# A nanobody interface on the helices of FlaF

The nanobody covered a largely helical surface of FlaF, a bacterial regulator of flagellar biosynthesis, where a hydrophobic patch lay among polar and charged side chains.

Target sequence: MQTQVQAYQNTHKMVMSDREVEAAVLTKAALKLRDCQENWSRGGSNGMLDEALRYNQLVWSIFQAEITRKDHPMPVDLRQKVLTLSRFIDRRIFEVMAYPNAAKLDAVININLNLAAGLRGSPSGDVED

Starting nanobody sequence: EVQLVESGGGVVQPGGSLRLSCAASGSTFTILTSAWYRQAPGKQRELVALIYLGGGTDSADSVKGRFTISRVNAKDTVYLQMNSLRPEDTALYYCYMLVLRGSDYVSYWGQGTLVTVSS

This is the structural model for those sequences.
């Protein structure tokens, strides 16, 4: 299926622990968007918004591919909730690409940061990494 | 590099159908996610439909039930099947793709294909 996506995922996991890696990329994705809000100019004329949106698309595409694997350790009901969040994130990102709107980034930033915090604080994140 | 070529636009009567295509060509790549957008004269650009890496889709409320996005990976092509067309669907339609090649992730936009729905 997506061999390049699989190779990217495997390389990333081999370098860092799963939960700390996931939390770090979600935090980075959120901060890139927050930086755009704090430096807002008519639709991101310097490419900052485009790059932040693309990074968020990358992160969530990899999450979607990872959590749909049958061997993923996350419980099925939680995977469905994360997939629902990913659809919301993707839709919001595509909407901001259509017509830039700083306020619409709030929900994406908050979801990324809350999920990152949960990954760092979760007892089940202890591990067999 | 990757190039996107859109086709399938045209003039059609209300109630008719069109199928838009957006073909990606170039060196080895993986399409991560794709979407169709549209922009009518004097209106802001809007999302029409999207397809996720794993094949799930979503569409704007205004076209739900009438438009279907799909992908054929063997052809690196994304389609928009547009049924029950209405005059308010008249717009320039653009495809978008986020593409992964090695560790690079790059967005591409098509040039647009015009759809006109008129009696």
């Amino acid at each position: 299926m997506q061999t390049q996506v699989q190779a990217y995922q495997n390389t990333h996991k081999m370098v860092m622990s799963d939960r700390e890696v996931e939390a770090a990329v979600l935090t980075k994705a959120a901060l890139k968007l927050r930086d755009c809000q704090e430096n807002w100019s008519r639709g991101g004329s310097n490419g900052m918004l485009d790059e932040a949106l693309r990074y968020n698309q990358l992160v969530w595409s990899i999450f979607q591919a990872e959590i749909t694997r049958k061997d993923h350790p996350m419980p099925v009901d939680l995977r469905q909730k994360v997939l629902t969040l990913s659809r919301f994130i993707d839709r919001r990102i595509f909407e901001v690409m259509a017509y830039p709107n700083a306020a619409k980034l709030d929900a994406v930033i908050n979801i990324n940061l809350n999920l990152a915090a949960g990954l760092r604080g979760s007892p089940s994140g202890d591990v067999e990494d | 590099e990757v190039q996107l070529v859109e086709s399938g636009g045209g003039v059609v009567q209300p109630g008719g159908s069109l199928r838009l295509s957006c073909a990606a060509s170039g060196s080895t790549f993986t399409i991560l996610t794709s979407a169709w957008y549209r922009q009518a004269p004097g209106k802001q650009r809007e999302l029409v439909a999207l397809i996720y890496l794993g094949g799930g889709t979503d569409s704007a409320d205004s076209v739900k039930g009438r438009f279907t996005i799909s992908r054929v990976n063997a052809k690196d092509t994304v389609y928009l099947q547009m049924n029950s067309l209405r005059p308010e669907d008249t717009a320039l339609y653009y495809c978008y793709m986020l593409v992964l090649r090695g560790s690079d992730y790059v967005s591409y936009w098509g040039q647009g294909t015009l759809v006109t729905v008129s009696s």

Numbering is sequential along each chain and follows no antibody scheme. Every structure and binding outcome described here was predicted by computation, and none was measured.

In the starting model, FlaF Phe94 was surrounded by binder Thr33, Ala35, Tyr37, Leu47, Leu50 and Tyr96. Of the binder's complementarity-determining regions (CDRs), CDR2 met target Ser61, Arg87, Asp90 and Arg91, while CDR3 covered target Arg54, Tyr55, Gln57 and Leu58. A script chose replacements in the binder, and each variant was built on and compared with the best design so far, the incumbent.

## CDR contacts along the Arg54–Gln64 stretch of FlaF

The binder with Leu98→Tyr + Leu100→Phe was predicted to bind FlaF far less avidly than the incumbent starting design. Leu98 had rested against target Arg54 and Gln57, whereas tyrosine kept only Gln57, and binder Tyr105 also lost its hold on Arg54. Position 100 made no lasting contact in either form. The larger ring at 98 may have displaced CDR3, although the replacements were not tested separately.

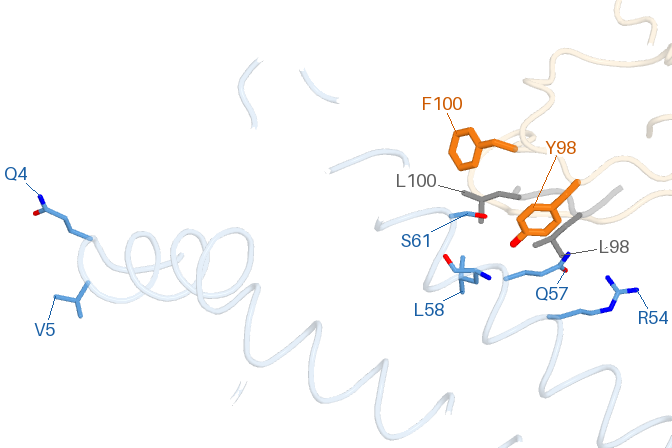
Leu98→Tyr + Leu100→Phe near target Arg54, Gln57 and Leu58, with old side chains gray, new ones orange and target residues blue. These views use one predicted model apiece and draw its polar contacts as dashes; the text goes by what most predictions agree on, which may be fewer bonds.

In the Thr33→Ser + Leu53→Pro variant, the binder's modelled hold on the target was weaker. Ser33 still met target Phe94, but Pro53 lay against target Gln64 where leucine had met Ser61. CDR3 also lost some packing with target Arg54 and Tyr55, suggesting that the pair had shifted how the binder sat.

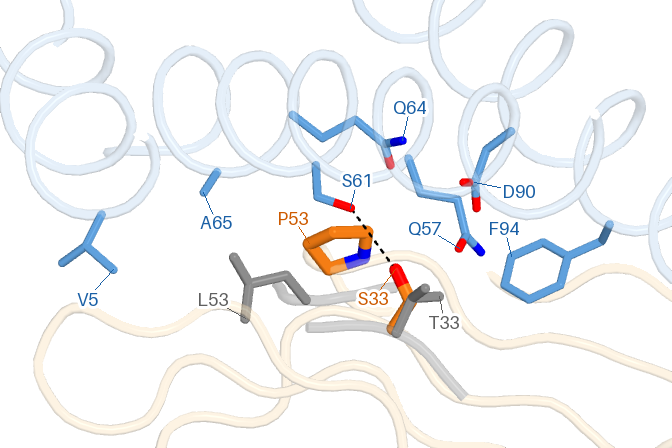
Thr33→Ser + Leu53→Pro, shown with target Ser61, Gln64 and Phe94.

Leu32→Phe + Ala35→Gly appeared in the prediction to impair binding severely. Leu32 had grazed target Leu58 and Ser61, and Ala35 had placed its methyl group against target Phe94. The variant could not be positioned reliably, so added bulk at 32 and lost packing at 35 both remained possible causes.

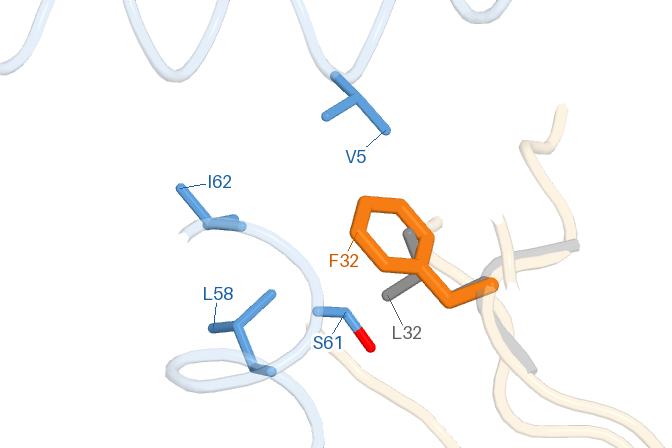
Leu32→Phe beside target Leu58, Ser61 and Ile62, with the variant laid onto the earlier design's pose.

Under Thr33→Tyr + Leu98→Asn, computed binding was much worse. Thr33 had contacted target Phe94, and Leu98 target Arg54 and Gln57, but no dependable complex emerged for the variant. Tyrosine may have crowded the first site, or the polar amide may have been a poor substitute for leucine at the second.

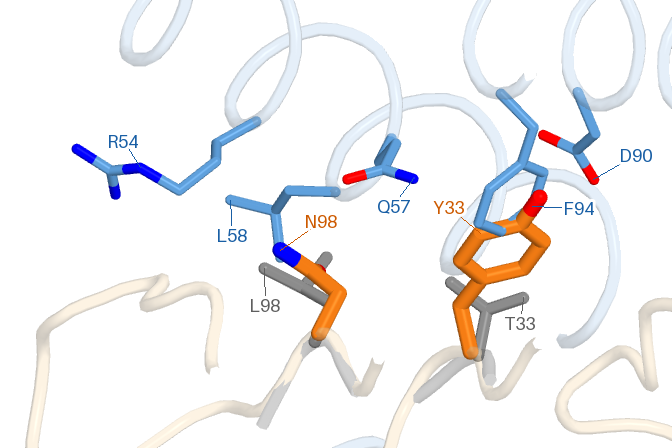
Thr33→Tyr + Leu98→Asn superimposed on the earlier pose, with target Arg54, Gln57 and Phe94.

Given Tyr52→Trp + Ser107→Tyr, the variant was expected to fall far short of the incumbent in binding FlaF. Tyr52 had lain against target Arg87 and Asp90, and Ser107 against target Arg54. Both replacements added bulk, but the resulting orientation was too uncertain to show whether either clashed. The starting design remained the incumbent.

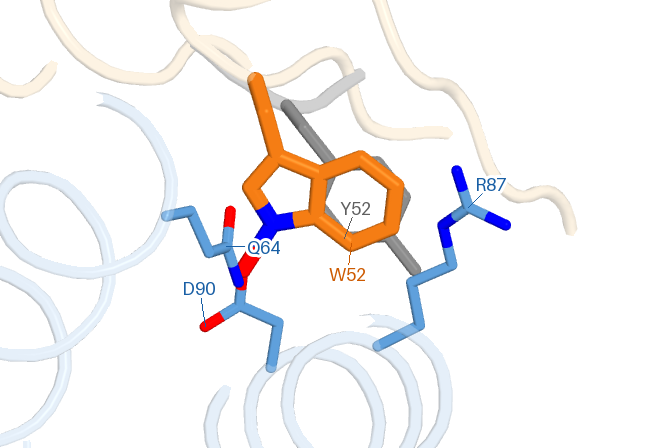
Tyr52→Trp, shown with target Gln64, Arg87 and Asp90.

## The end of CDR3 and the surroundings of FlaF Phe94

The Val106→Ser variant, set against the incumbent, was a stronger predicted binder and took its place. Valine and serine alike only brushed target Arg54, and binder Tyr105 lost its backbone hydrogen bond to that residue, so the contacts did not explain the gain. A small polar side chain may have suited the loop's shape or solvent exposure better.

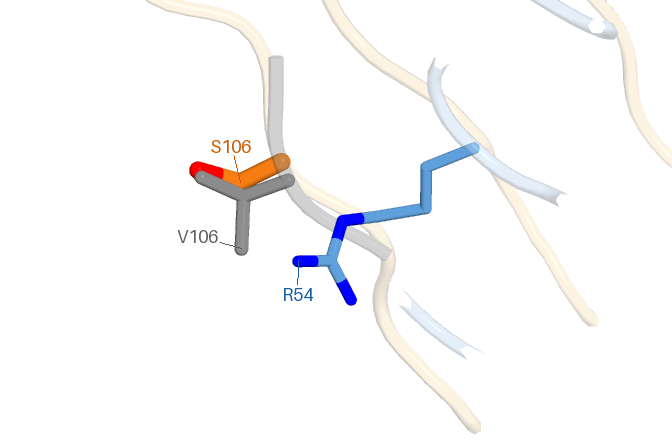
Val106→Ser beside target Arg54.

The binder with Ile31→Val + Leu50→Arg was predicted to bind much less avidly than the new incumbent. Leu50 had packed against target Arg91 and Phe94, whereas Arg50 found no consistent partner. The nanobody adopted a different orientation, with a backbone hydrogen bond from Val31 to target Lys81. A positive charge beside Arg91 plausibly disfavored the original arrangement, though its effect was not isolated.

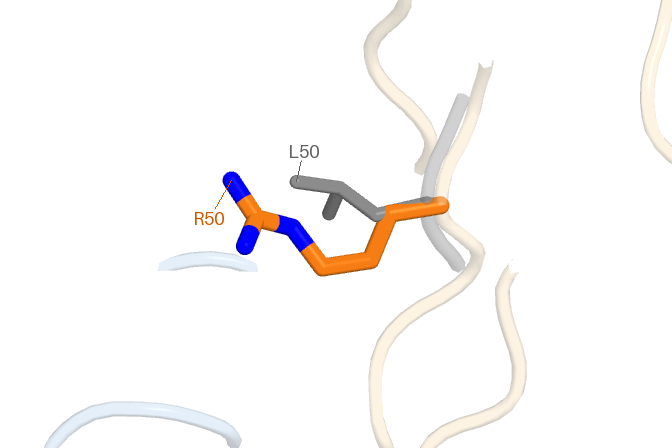
Leu50→Arg with the old binder laid onto the new pose, where no target residue is near enough to be drawn.

In the Ser106→Thr variant, the computed hold on FlaF was essentially unchanged, and serine was retained. Threonine likewise made only glancing contact with target Arg54, although the backbone hydrogen bond from binder Tyr105 to Arg54 returned. That bond had now been lost without evident cost and regained without evident benefit, which suggested that it contributed little.

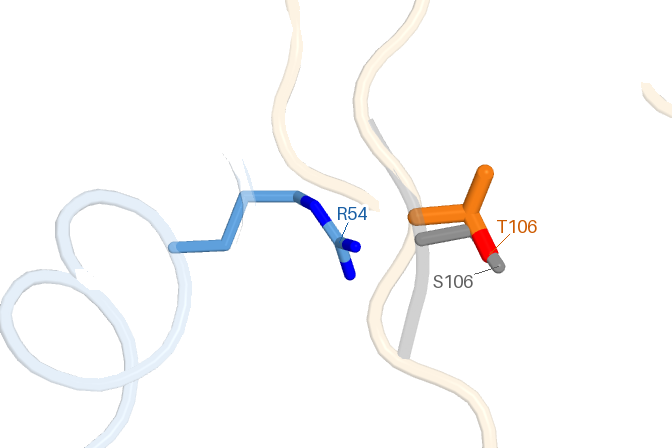
Ser106→Thr beside target Arg54.

Leu100→Asp + Ser107→Pro appeared to weaken modelled binding greatly. In this incumbent, Leu100 lay against target Val5 and Tyr8, and Ser107 against target Arg54. The variant had no trustworthy placement. Aspartate is a poor partner for nonpolar surfaces and proline restricts the backbone, so either could have been responsible.

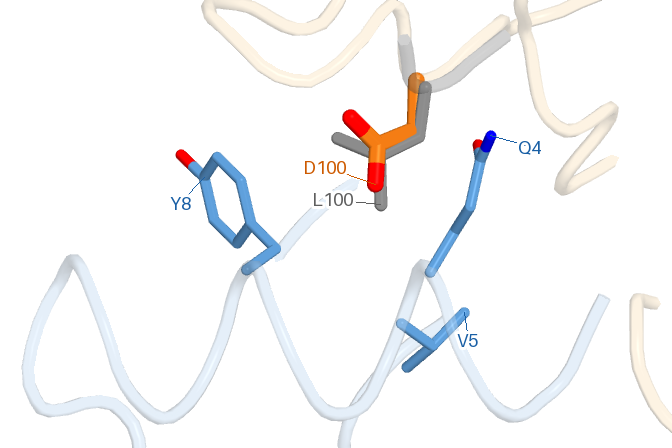
Leu100→Asp overlaid on the earlier pose, near target Gln4, Val5 and Tyr8.

Under Tyr52→Lys + Tyr96→Ile, predicted binding was far worse. Tyr52 had contacted target Gln64, Arg87 and Asp90, while Tyr96 had hydrogen-bonded to target Gln57 and packed against Gln57, Phe94 and Met97. The new contacts could not be established. Isoleucine lacks the reach and hydroxyl group with which Tyr96 spanned its site, but the lysine's charge may also have mattered.

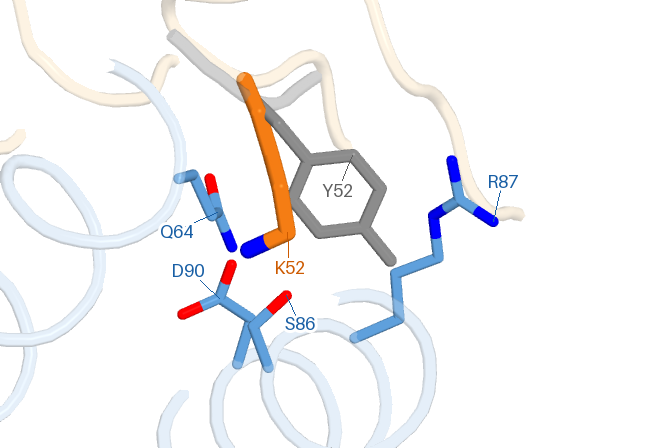
Tyr52→Lys overlaid on the earlier pose, near target Gln64, Arg87 and Asp90.

Given Ser107→Asp alone, the variant was expected to bind far more weakly than the incumbent. Serine had sat against target Arg54, and although aspartate could in principle form a salt bridge there, no well-defined complex resulted. Together with the tyrosine and proline variants, this suggested that the position needed a small, neutral residue with an ordinary backbone.

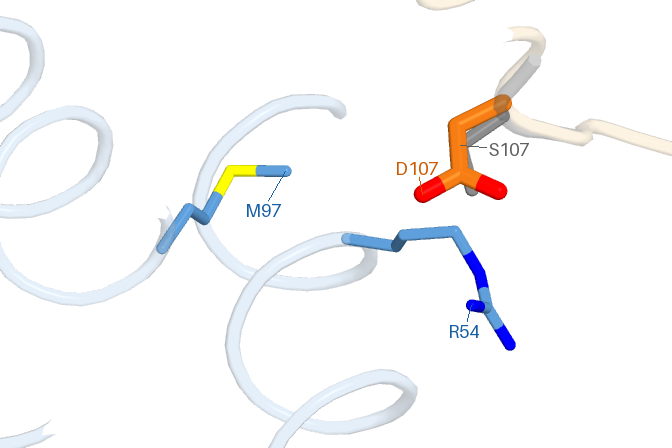
Ser107→Asp, shown with target Arg54 and Met97.

## CDR2 and binder position 98

The Tyr52→Phe + Gly54→Thr variant was a stronger modelled binder than the incumbent, and both replacements were carried forward alongside Ser106. Phe52 kept the contacts with target Gln64, Arg87 and Asp90, so these did not require the hydroxyl group. Thr54 reached Gln64 where glycine had made no stable contact, and binder Leu53 regained packing with target Ser61. The added packing was a plausible source of the gain, but neither replacement was tested alone.

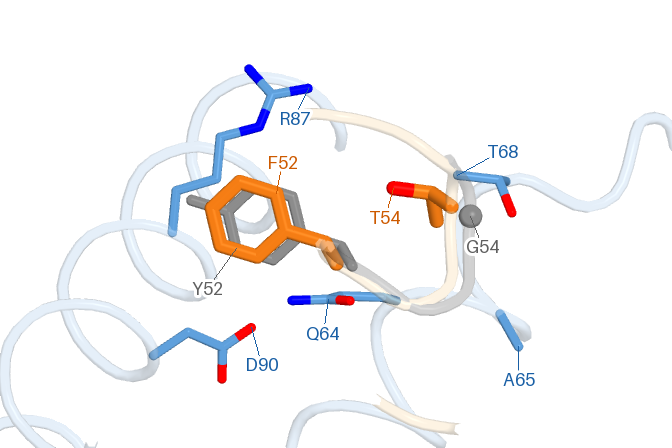
Tyr52→Phe + Gly54→Thr, shown with target Gln64, Ala65, Thr68, Arg87 and Asp90.

The binder with Leu98→Val was predicted to bind far less avidly than this incumbent. Leucine had spanned target Arg54 and Gln57, and with valine the binder could no longer be placed with confidence. Since valine is also hydrophobic but is shorter and branches nearer the backbone, the site probably depended on leucine's reach and shape.

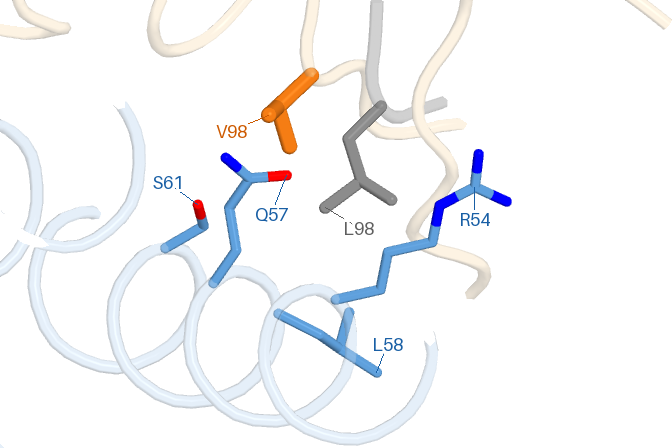
Leu98→Val among target Arg54, Gln57, Leu58 and Ser61.

In the Asp58→Asn variant, the binder's computed hold was much weaker. Asp58 had packed against target Arg91 and formed a salt bridge with it, whereas the variant gave no reliable binding geometry. Asparagine preserves the approximate size of aspartate while removing its charge, which pointed to the ion pair as an important anchor.

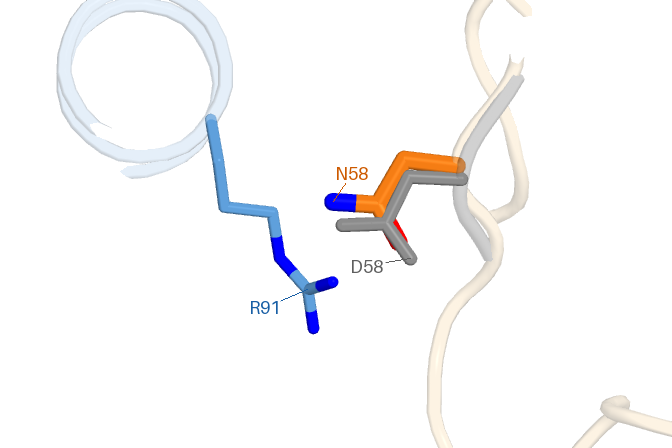
Asp58→Asn beside target Arg91, with the variant superimposed on the earlier pose.

Thr33→Pro + Leu53→Arg appeared to have little effect on predicted binding and was not adopted. Pro33 kept contact with target Phe94 but lost the one that threonine made with target Gln57 in this incumbent. Arg53 still lay against target Ser61 and added a backbone hydrogen bond to target Gln64. The loss and gain may have cancelled, or both may have been minor.

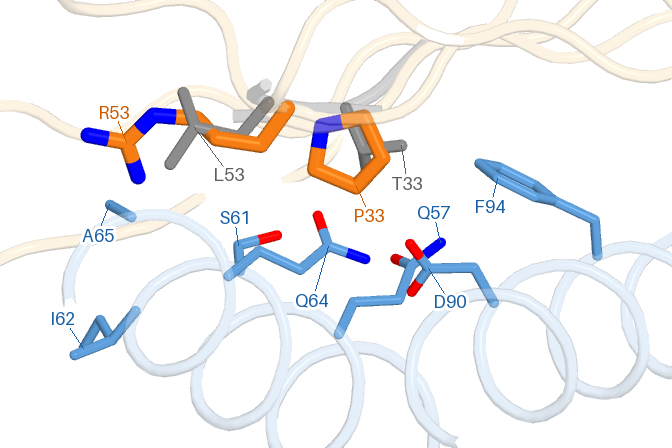
Thr33→Pro + Leu53→Arg, shown with target Gln57, Ser61, Gln64 and Phe94.

Under Phe52→Ser + Ser103→Thr, modelled binding was better, and the variant became the incumbent. Phe52 had packed against target Gln64, Arg87 and Asp90, whereas serine merely skimmed Gln64 and Asp90. Binder Leu50, however, gained contact with Asp90, and Thr103 lightly touched target Tyr8 where serine had lacked a regular partner. Removing the ring may have let Leu50 settle closer, although a contribution from Thr103 could not be excluded.

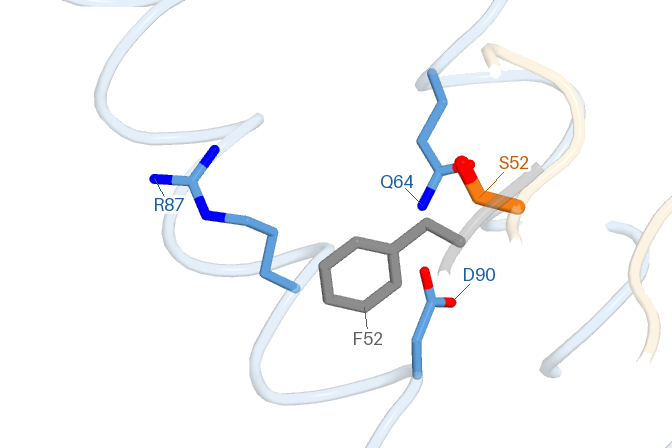
Phe52→Ser near target Gln64, Arg87 and Asp90.

Given Leu98→Pro, the variant was expected to fall far below the incumbent in binding FlaF. Proline kept neither of leucine's contacts with target Arg54 and Gln57. Elsewhere, binder Thr33 exchanged target Gln57 for Asp90, binder Leu53 moved from target Ser61 to Ala65, and binder Thr54 left target Gln64. Leu98 thus seemed to help align the other loops on the target.

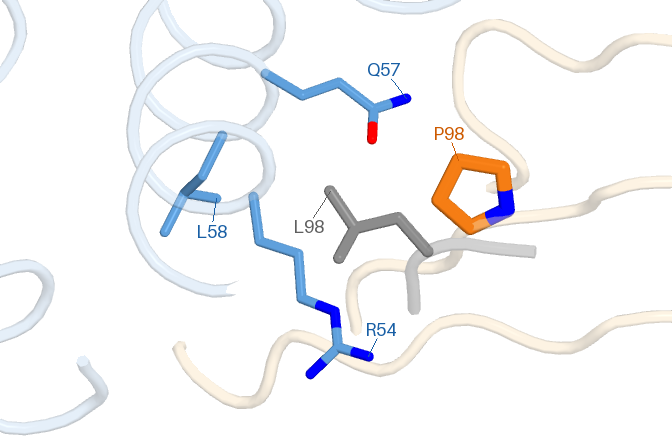
Leu98→Pro, shown with target Arg54, Gln57 and Leu58.

## The interface as a whole

The best design carried Tyr52→Ser (by way of phenylalanine) + Gly54→Thr + Ser103→Thr + Val106→Ser. It was predicted to bind far better than the starting nanobody, and its interface was modelled with confidence.

Final nanobody sequence: EVQLVESGGGVVQPGGSLRLSCAASGSTFTILTSAWYRQAPGKQRELVALISLTGGTDSADSVKGRFTISRVNAKDTVYLQMNSLRPEDTALYYCYMLVLRGTDYSSYWGQGTLVTVSS

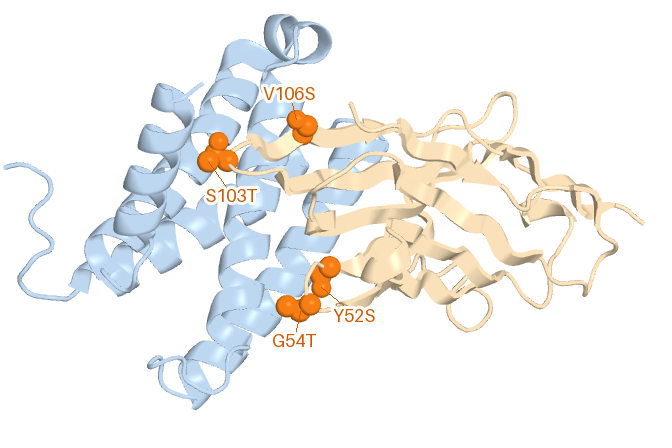
The whole final complex, with FlaF pale blue, the nanobody pale orange and side chains that differ from the start as orange spheres.

The predictions favored a binder that kept its central contacts. Target Phe94 remained enclosed by small binder residues at 33 and 35, leucines at 47 and 50, and tyrosines at 37 and 96, the last also hydrogen-bonding to target Gln57. The binder's framework residues Tyr37 and Arg45 hydrogen-bonded to the target backbone but were never varied. Single replacements gave the clearest preferences: leucine at 98 against target Arg54 and Gln57, a negative charge at 58 opposite target Arg91, and a small, neutral serine at 107 beside target Arg54.

Around this core, the predictions favored small polar side chains, namely serine or threonine at 106 and, on the evidence of paired replacements, serine at 52 and threonines at 54 and 103. They disfavored reshaping Leu98, neutralizing Asp58 or placing an acid at 107, even with an arginine nearby. Less certainly, because each came with a second replacement, they also argued against aromatic bulk at 32 or 33, glycine at 35, arginine at 50 and loss of the tyrosine at 96.